Side chains at the interface of a minibinder and ornithine carbamoyltransferase

The starting design is an 83-residue minibinder that sits with its second and third helices against ornithine carbamoyltransferase from Burkholderiales. All structures and binding effects described here come from computer modelling, and none has been measured.

Target sequence: MSPASRPRPPAPASHRTEEEQALLARAKALQRDAAQLPKPLLGKRLGLMSAAPDSEDAQLFRQAAQELGAHVALIPAATEPLEGDADPLPGVGRLLGRLYDAVECQGLSEAVVNDLAAVARIPIYAGLAGHGHAIFRLARAWQTSAPLIQRRHWLVQATLLATLS

Starting design: SRLAEIIRMLAEERGVDIDPEILEDNAKTYEEKIDPDGEDFEDLLRFIKGQYGLEEVDDEEFKRLIREALKEFKRERRRRGLR

The two are predicted to dock like this:
Amino acid sequence: MSPASRPRPPAPASHRTEEEQALLARAKALQRDAAQLPKPLLGKRLGLMSAAPDSEDAQLFRQAAQELGAHVALIPAATEPLEGDADPLPGVGRLLGRLYDAVECQGLSEAVVNDLAAVARIPIYAGLAGHGHAIFRLARAWQTSAPLIQRRHWLVQATLLATLS
Amino acid sequence: SRLAEIIRMLAEERGVDIDPEILEDNAKTYEEKIDPDGEDFEDLLRFIKGQYGLEEVDDEEFKRLIREALKEFKRERRRRGLR
């Protein structure tokens, strides 16, 4: 990483590639050891904020986290910001950090999620289990006989372990 | 739980339909995380009201009911020796 004769690597793209490779390696380890999961997220409380709690993406997040031992609490989607003179989105982010160890937000714009994350002091995921997240691309590129939904499952778990452990 | 019963009752009075499993799961979180004497108690109550469509419930009435439920939960926990 230290560039003896060159500047630091440019752009987050090269850093993301290393992170993505590490996530994939962890997901492959989960595939090999799925029957022997030690419940590494036991005692963690994760919020799931989704307007479509029965969707494939919502169920994927819930099942992936529950298999690791986390408690997943479904939060009805925050469709209406709190009214008032204060900054309702940053205030909501702070309150989420008081109630949960992490929150998965599905169906919210990246700008809204970033605003929540700025004050939450916990991981706030922008559709981690969704089709728009980078790990979906990793799941599609992963050469294995397991169905795509199962590859996504393991990559969600790898990400949870990397951010909460 | 008592806290879930209070929220369900207030919602029924106002015609708000709540999934009872979702409510019980969230009530568990509230009971474990909310300090009724904490600085953010009123903000957390307002957040909860927004989750369940209870914005029209009088703030002081909601606070009184939830505070009593949280204190009852903590007394029951001490009586059973749980932590």

Helix 2 of the binder lies along the target's strands. Binder I22 rests on target L74 and binder D25 on target H71, while binder N26 hydrogen-bonds to the target's L74 backbone and Y100. Binder T29 fits against target R45, L99 and Y100, and binder E32 forms a salt bridge with that same arginine. The binder's Y30, K33 and loop residue I34 gather around target L99.

Helix 3 faces a target helix. Binder L44 and F47 cover target L95 and L99, with F47 also reaching L96, and binder D40 and D43 pair with target R98 and R94, respectively. Each round makes replacements in the binder and is compared with the parent, the best design up to that point.

Round 1. I22L+K28Q+Q51L likely favors complex formation. In helix 2, L22 keeps the isoleucine's contact with target L74 and adds P76, while position 28 only grazes target R45 as either lysine or glutamine. In helix 3, Q51 hardly meets target I75 and P76, whereas L51 settles against both and forms a backbone-to-backbone hydrogen bond with target A78. Better coverage of this nonpolar loop is a plausible explanation, but no single replacement can take the credit. All three are carried forward in the new parent.

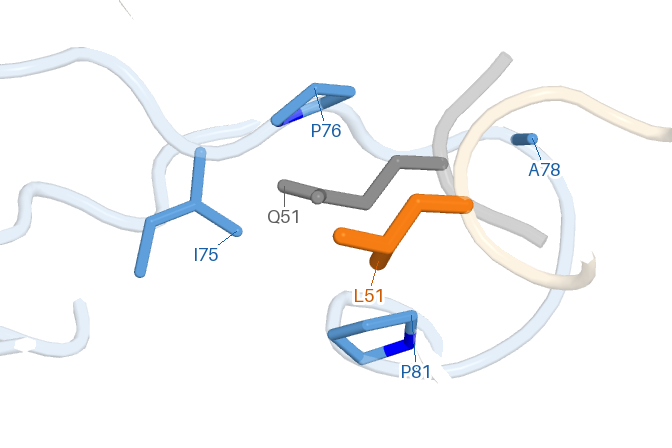
Q51L near target I75, P76, A78 and P81, with the old side chain in gray, the new one in orange and target residues in blue. Dashes in these pictures mark polar contacts in a single prediction; the discussion ignores those that don't recur across predictions.

Round 2. On this prediction, Q28K+Y30L+E32N would make binding much weaker. The variant has no reliable modelled placement on the target, so only the old contacts can guide us. Y30L shrinks a side chain that lies on target L99, E32N removes the charge paired with target R45, and Q28K restores a lysine near that arginine. Any of these could contribute, and the parent stays.

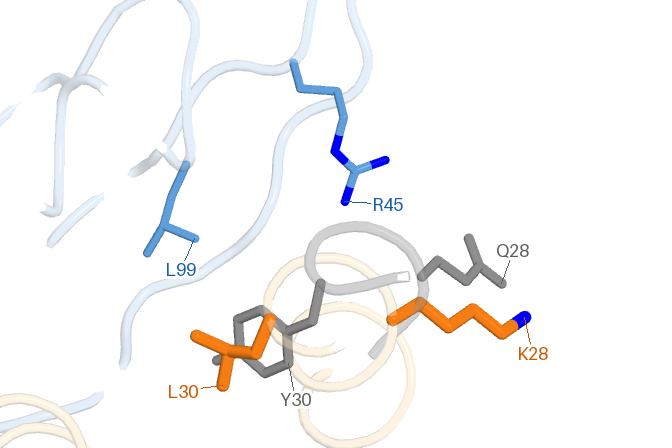
Y30L and Q28K, shown with target R45 and L99.

Round 3. The L51E variant's predicted affinity for the target decreases sharply. Glutamate still touches target P76, but the leucine's contact with I75 and the backbone bond to A78 are gone. A carboxylate is costly to take out of water, and it probably finds little compensation on this stretch of loop. L51 is kept.

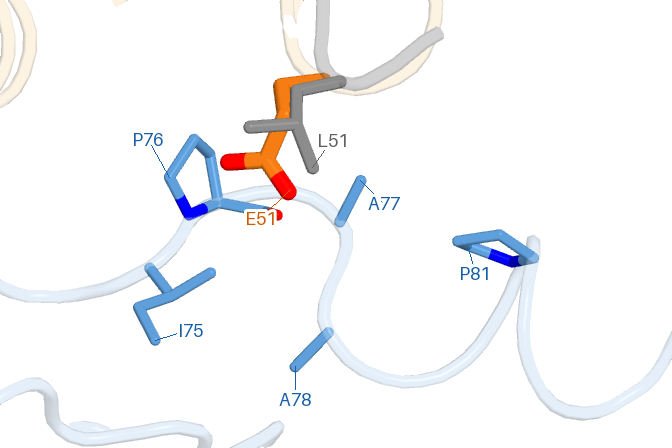
L51E beside target I75, P76, A77, A78 and P81.

Round 4. Upon L22F, the modelled complex forms far less readily. Leucine lies on target L74 and P76; phenylalanine keeps L74 but trades P76 for P53 and R62. Binder D25 also loses the hydrogen bond it makes to target H71 in the parent. The ring may be too bulky to sit here without disturbing helix 2, so the leucine remains.

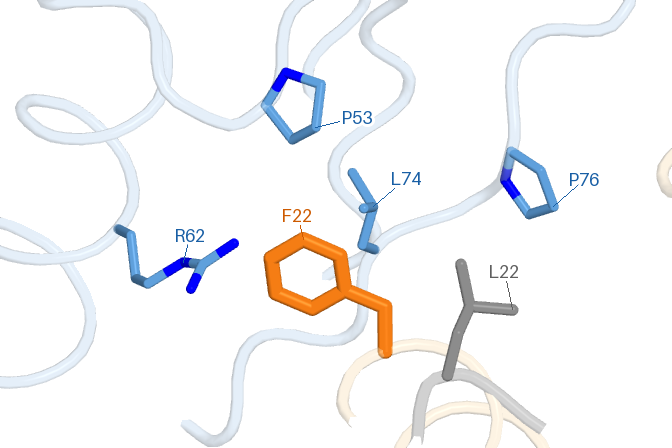
L22F among target P53, R62, L74 and P76.

Round 5. In silico, D25I should lower affinity for the target substantially. Isoleucine leans on target A73 but cannot reproduce the aspartate's side-chain hydrogen bond to target H71. Two other links go as well, from binder L22 to target P76 and from binder N26 to target Y100. The new nonpolar contact apparently does not repay these losses, and D25 stays.

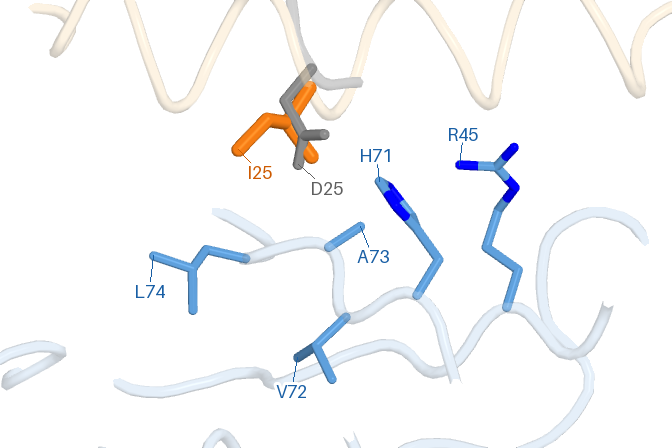
D25I with target R45, H71, V72, A73 and L74.

Round 6. N26W is expected to weaken binding greatly. The asparagine's small amide bonds to both the L74 backbone and Y100 of the target. With tryptophan, the modelling finds no dependable arrangement of the complex. A large indole probably cannot fit where helix 2 approaches the strand so closely, and the replacement is dropped.

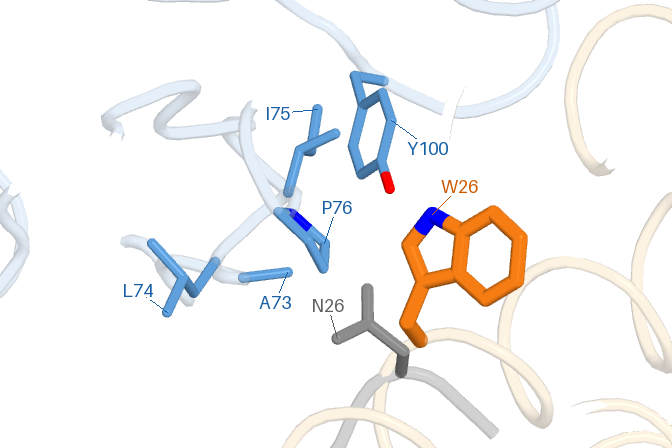
N26W with target A73, L74, I75, P76 and Y100.

Round 7. D25S+L51I+Y52F likely disfavors complex formation. S25 remains linked to target H71 through a backbone hydrogen bond, touches A73 and bonds to the L74 backbone. Binder E21 also gains a salt bridge with target R62 and a contact with L74. Against these gains, I51 keeps only target P76, F52 loses the tyrosine's steady hold on that proline, and binder T29 loses its hydrogen bond to target R45. The looser grip on the loop may matter, though the replacements cannot be judged separately. The parent is unchanged.

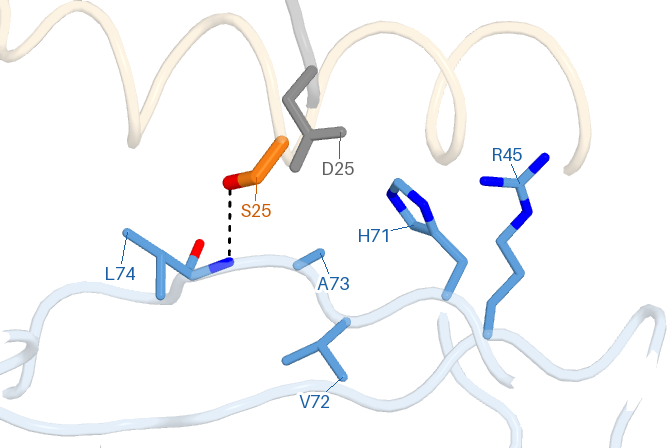
D25S with target R45, H71, V72, A73 and L74.

Round 8. On this prediction, T29L would make binding far weaker. Threonine does two jobs in the middle of helix 2, hydrogen-bonding to target R45 while nestling against R45, L99 and Y100. Leucine has no hydroxyl and retains only the packing with R45 and Y100. In helix 3, binder D43 and L44 lose contact with target L95 and L99, respectively, which suggests that the effect spreads across the interface. T29 is retained.

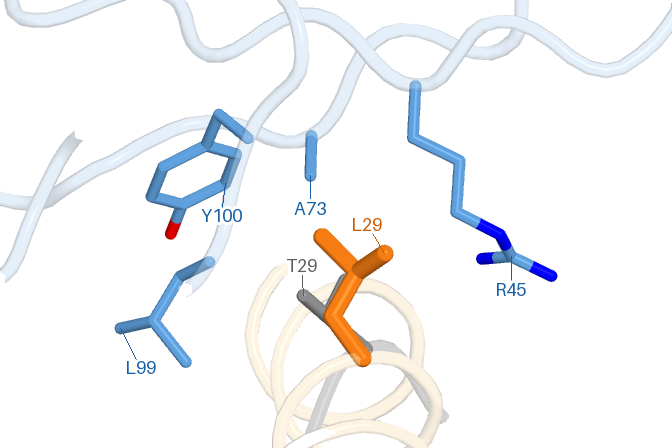
T29L among target R45, A73, L99 and Y100.

Round 9. The D40N variant's computed affinity for the target falls steeply. Aspartate lies against target R98 and forms a salt bridge with it, whereas asparagine merely brushes R98 and L95. Because the two side chains are nearly the same size and shape, the missing negative charge is the likely cause. The aspartate stays.

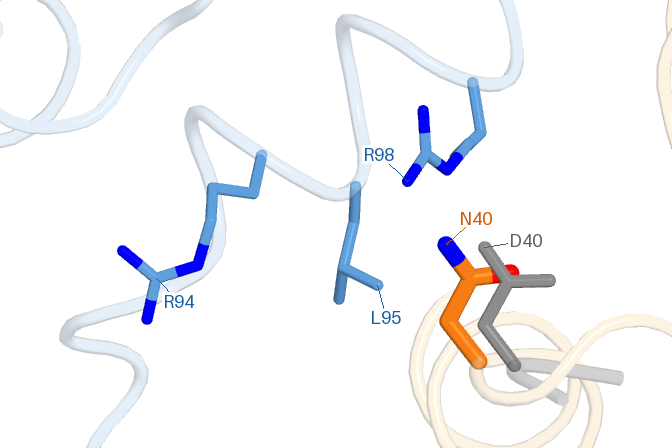
D40N facing target R94, L95 and R98.

Round 10. Upon L51F, the complex is predicted to form less readily. Phenylalanine covers target I75 and P76 as leucine does, but the backbone bond to A78 disappears. A rigid ring may follow the loop less well, so being nonpolar seems insufficient here. The parent keeps leucine.

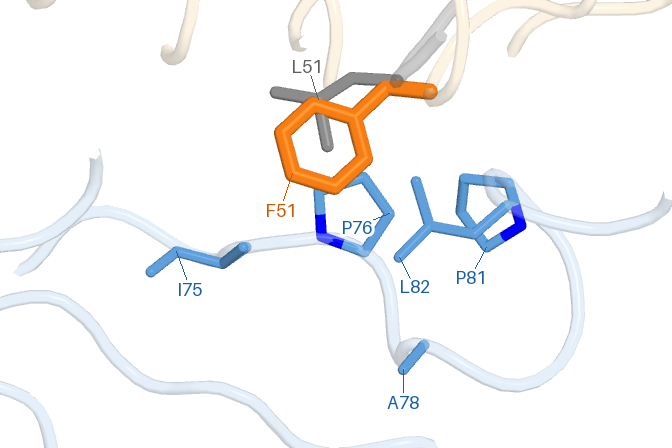
L51F beside target I75, P76, A78, P81 and L82.

Round 11. In silico, N26V should reduce affinity for the target. Valine touches target I75 and P76, and binder I18 also reaches P76, but both of the asparagine's hydrogen bonds are lost. Binder L44 parts from target L99, and binder L51 from P76. Valine seems easier to accommodate than tryptophan, yet neither reproduces what the amide offers the strand backbone. N26 remains.

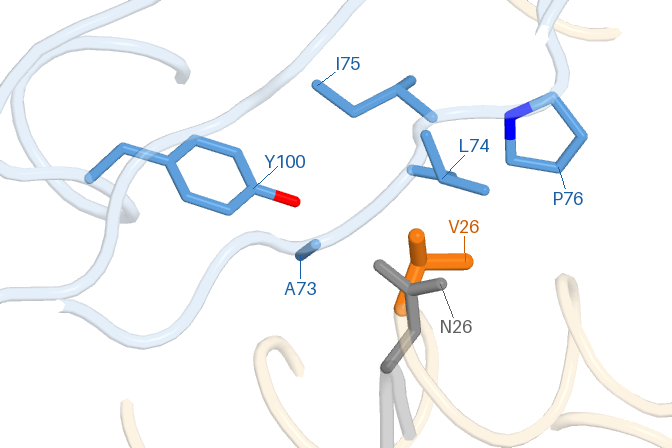
N26V with target A73, L74, I75, P76 and Y100.

Round 12. What T29A does to predicted binding is weaken it severely. Alanine still touches target R45 but loses the hydrogen bond to it, along with the contacts to L99 and Y100. The bond from binder D25 to target H71 also breaks. Since both a larger and a smaller nonpolar residue fare poorly, threonine's hydroxyl and compact branched shape probably suit this spot together. It is kept.

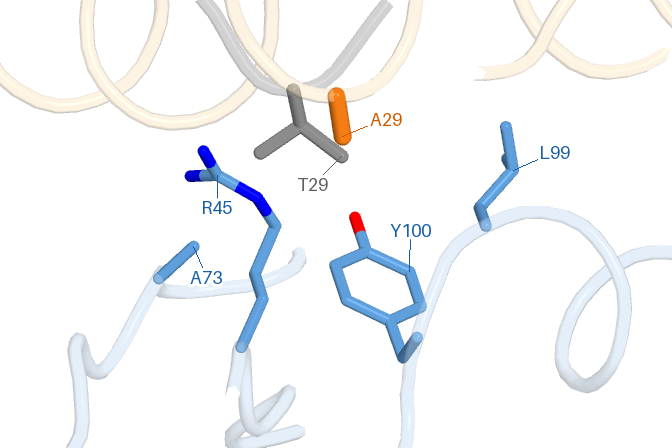
T29A among target R45, A73, L99 and Y100.

Round 13. L51R likely favors complex formation. Arginine lies along target P76 and A78, giving up the leucine's I75 contact and backbone bond. Binder N26 loses its bond to target Y100, and binder L44 its contact with target L99, so the contacts alone do not explain the gain. A long, flexible chain may follow the loop well, and the contrast with glutamate hints that positive charge is preferred, although no salt bridge appears. R51 joins L22 and Q28 in the new parent.

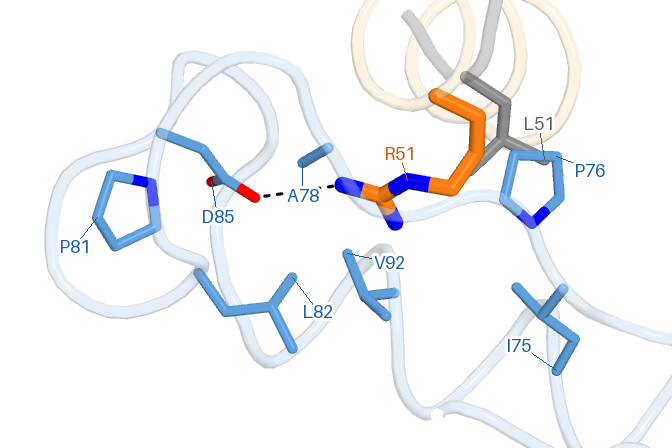
L51R with target I75, P76, A78, P81, L82, D85 and V92.

Round 14. On this prediction, D43E would make binding weaker. Glutamate preserves the salt bridge to target R94 and adds a contact with L95, while binder D25 and L44 gain packing on target H71 and L99, respectively. These contacts do not account for the decline, though a longer side chain may cost more to hold in place. D43 stays.

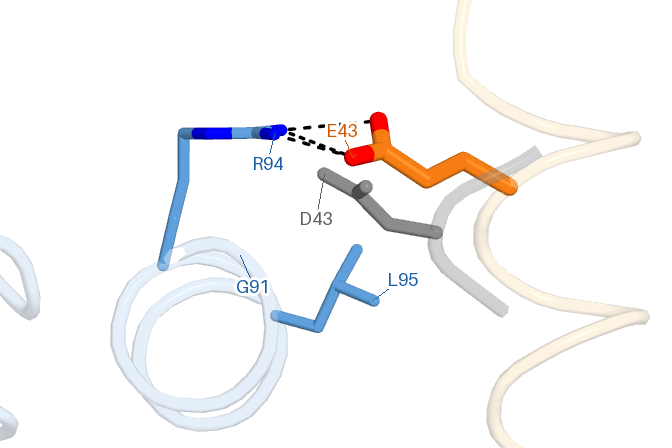
D43E facing target G91, R94 and L95.

Round 15. The D25V+E32S+D43I variant's predicted affinity for the target decreases markedly. V25 rests on target H71 without the hydrogen bond, S32 loses the salt bridge to target R45, and I43 exchanges the bridge to target R94 for contacts with G91 and L95. Binder E39 and D40 now pair with R94, but binder N26 releases the target's L74 backbone and binder Y52 leaves target P76. Removing three acidic side chains plausibly costs more than the new pairings return, though the share of each is unknown. None is carried forward.

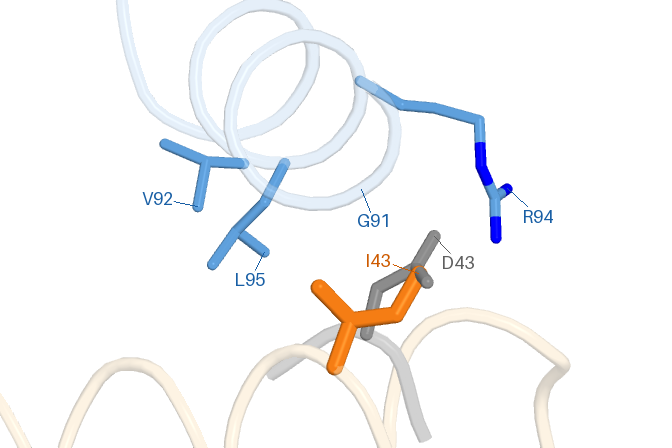
D43I facing target G91, V92, R94 and L95.

The best design overall is the one from round 13, which differs from the start by I22L+K28Q+Q51R. It is predicted to bind far better than the starting design, and its interface is modelled with confidence.

Final design: SRLAEIIRMLAEERGVDIDPELLEDNAQTYEEKIDPDGEDFEDLLRFIKGRYGLEEVDDEEFKRLIREALKEFKRERRRRGLR

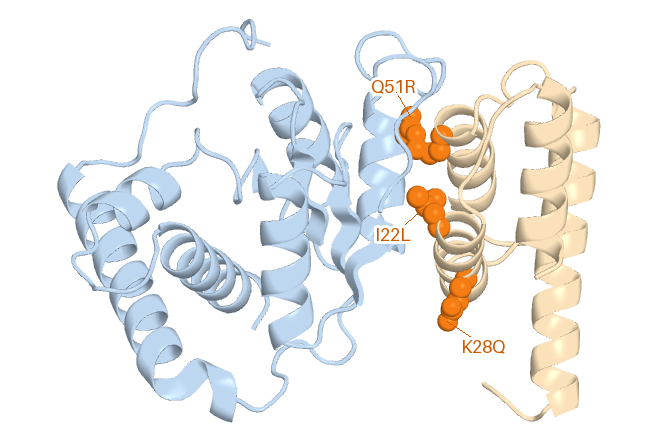
The whole final complex, with the target in pale blue, the binder in pale orange and the side chains that differ from the start as orange spheres.

For this target, the predictions favor a nonpolar core bordered by well-placed polar groups. Binder F47 covers target V92, L95, L96 and L99, supported by binder Y30, K33, I34 and L44, although none of these is varied alone. Around that core, the favored side chains are acidic: binder D40 for target R98, the short D43 for R94 and, on less direct evidence, E32 for R45.

Along the target's strands, the predictions favor small hydrogen-bonding residues, with binder D25 meeting target H71, N26 the L74 backbone and T29 R45. Near target P76, they favor leucine at binder position 22 and arginine ahead of leucine at 51, with Y52 alongside. They argue against bulky rings at 22, 26 and 51, glutamate at 43 or 51, a neutral amide at 40, and nonpolar substitutes at 25, 26 or 29.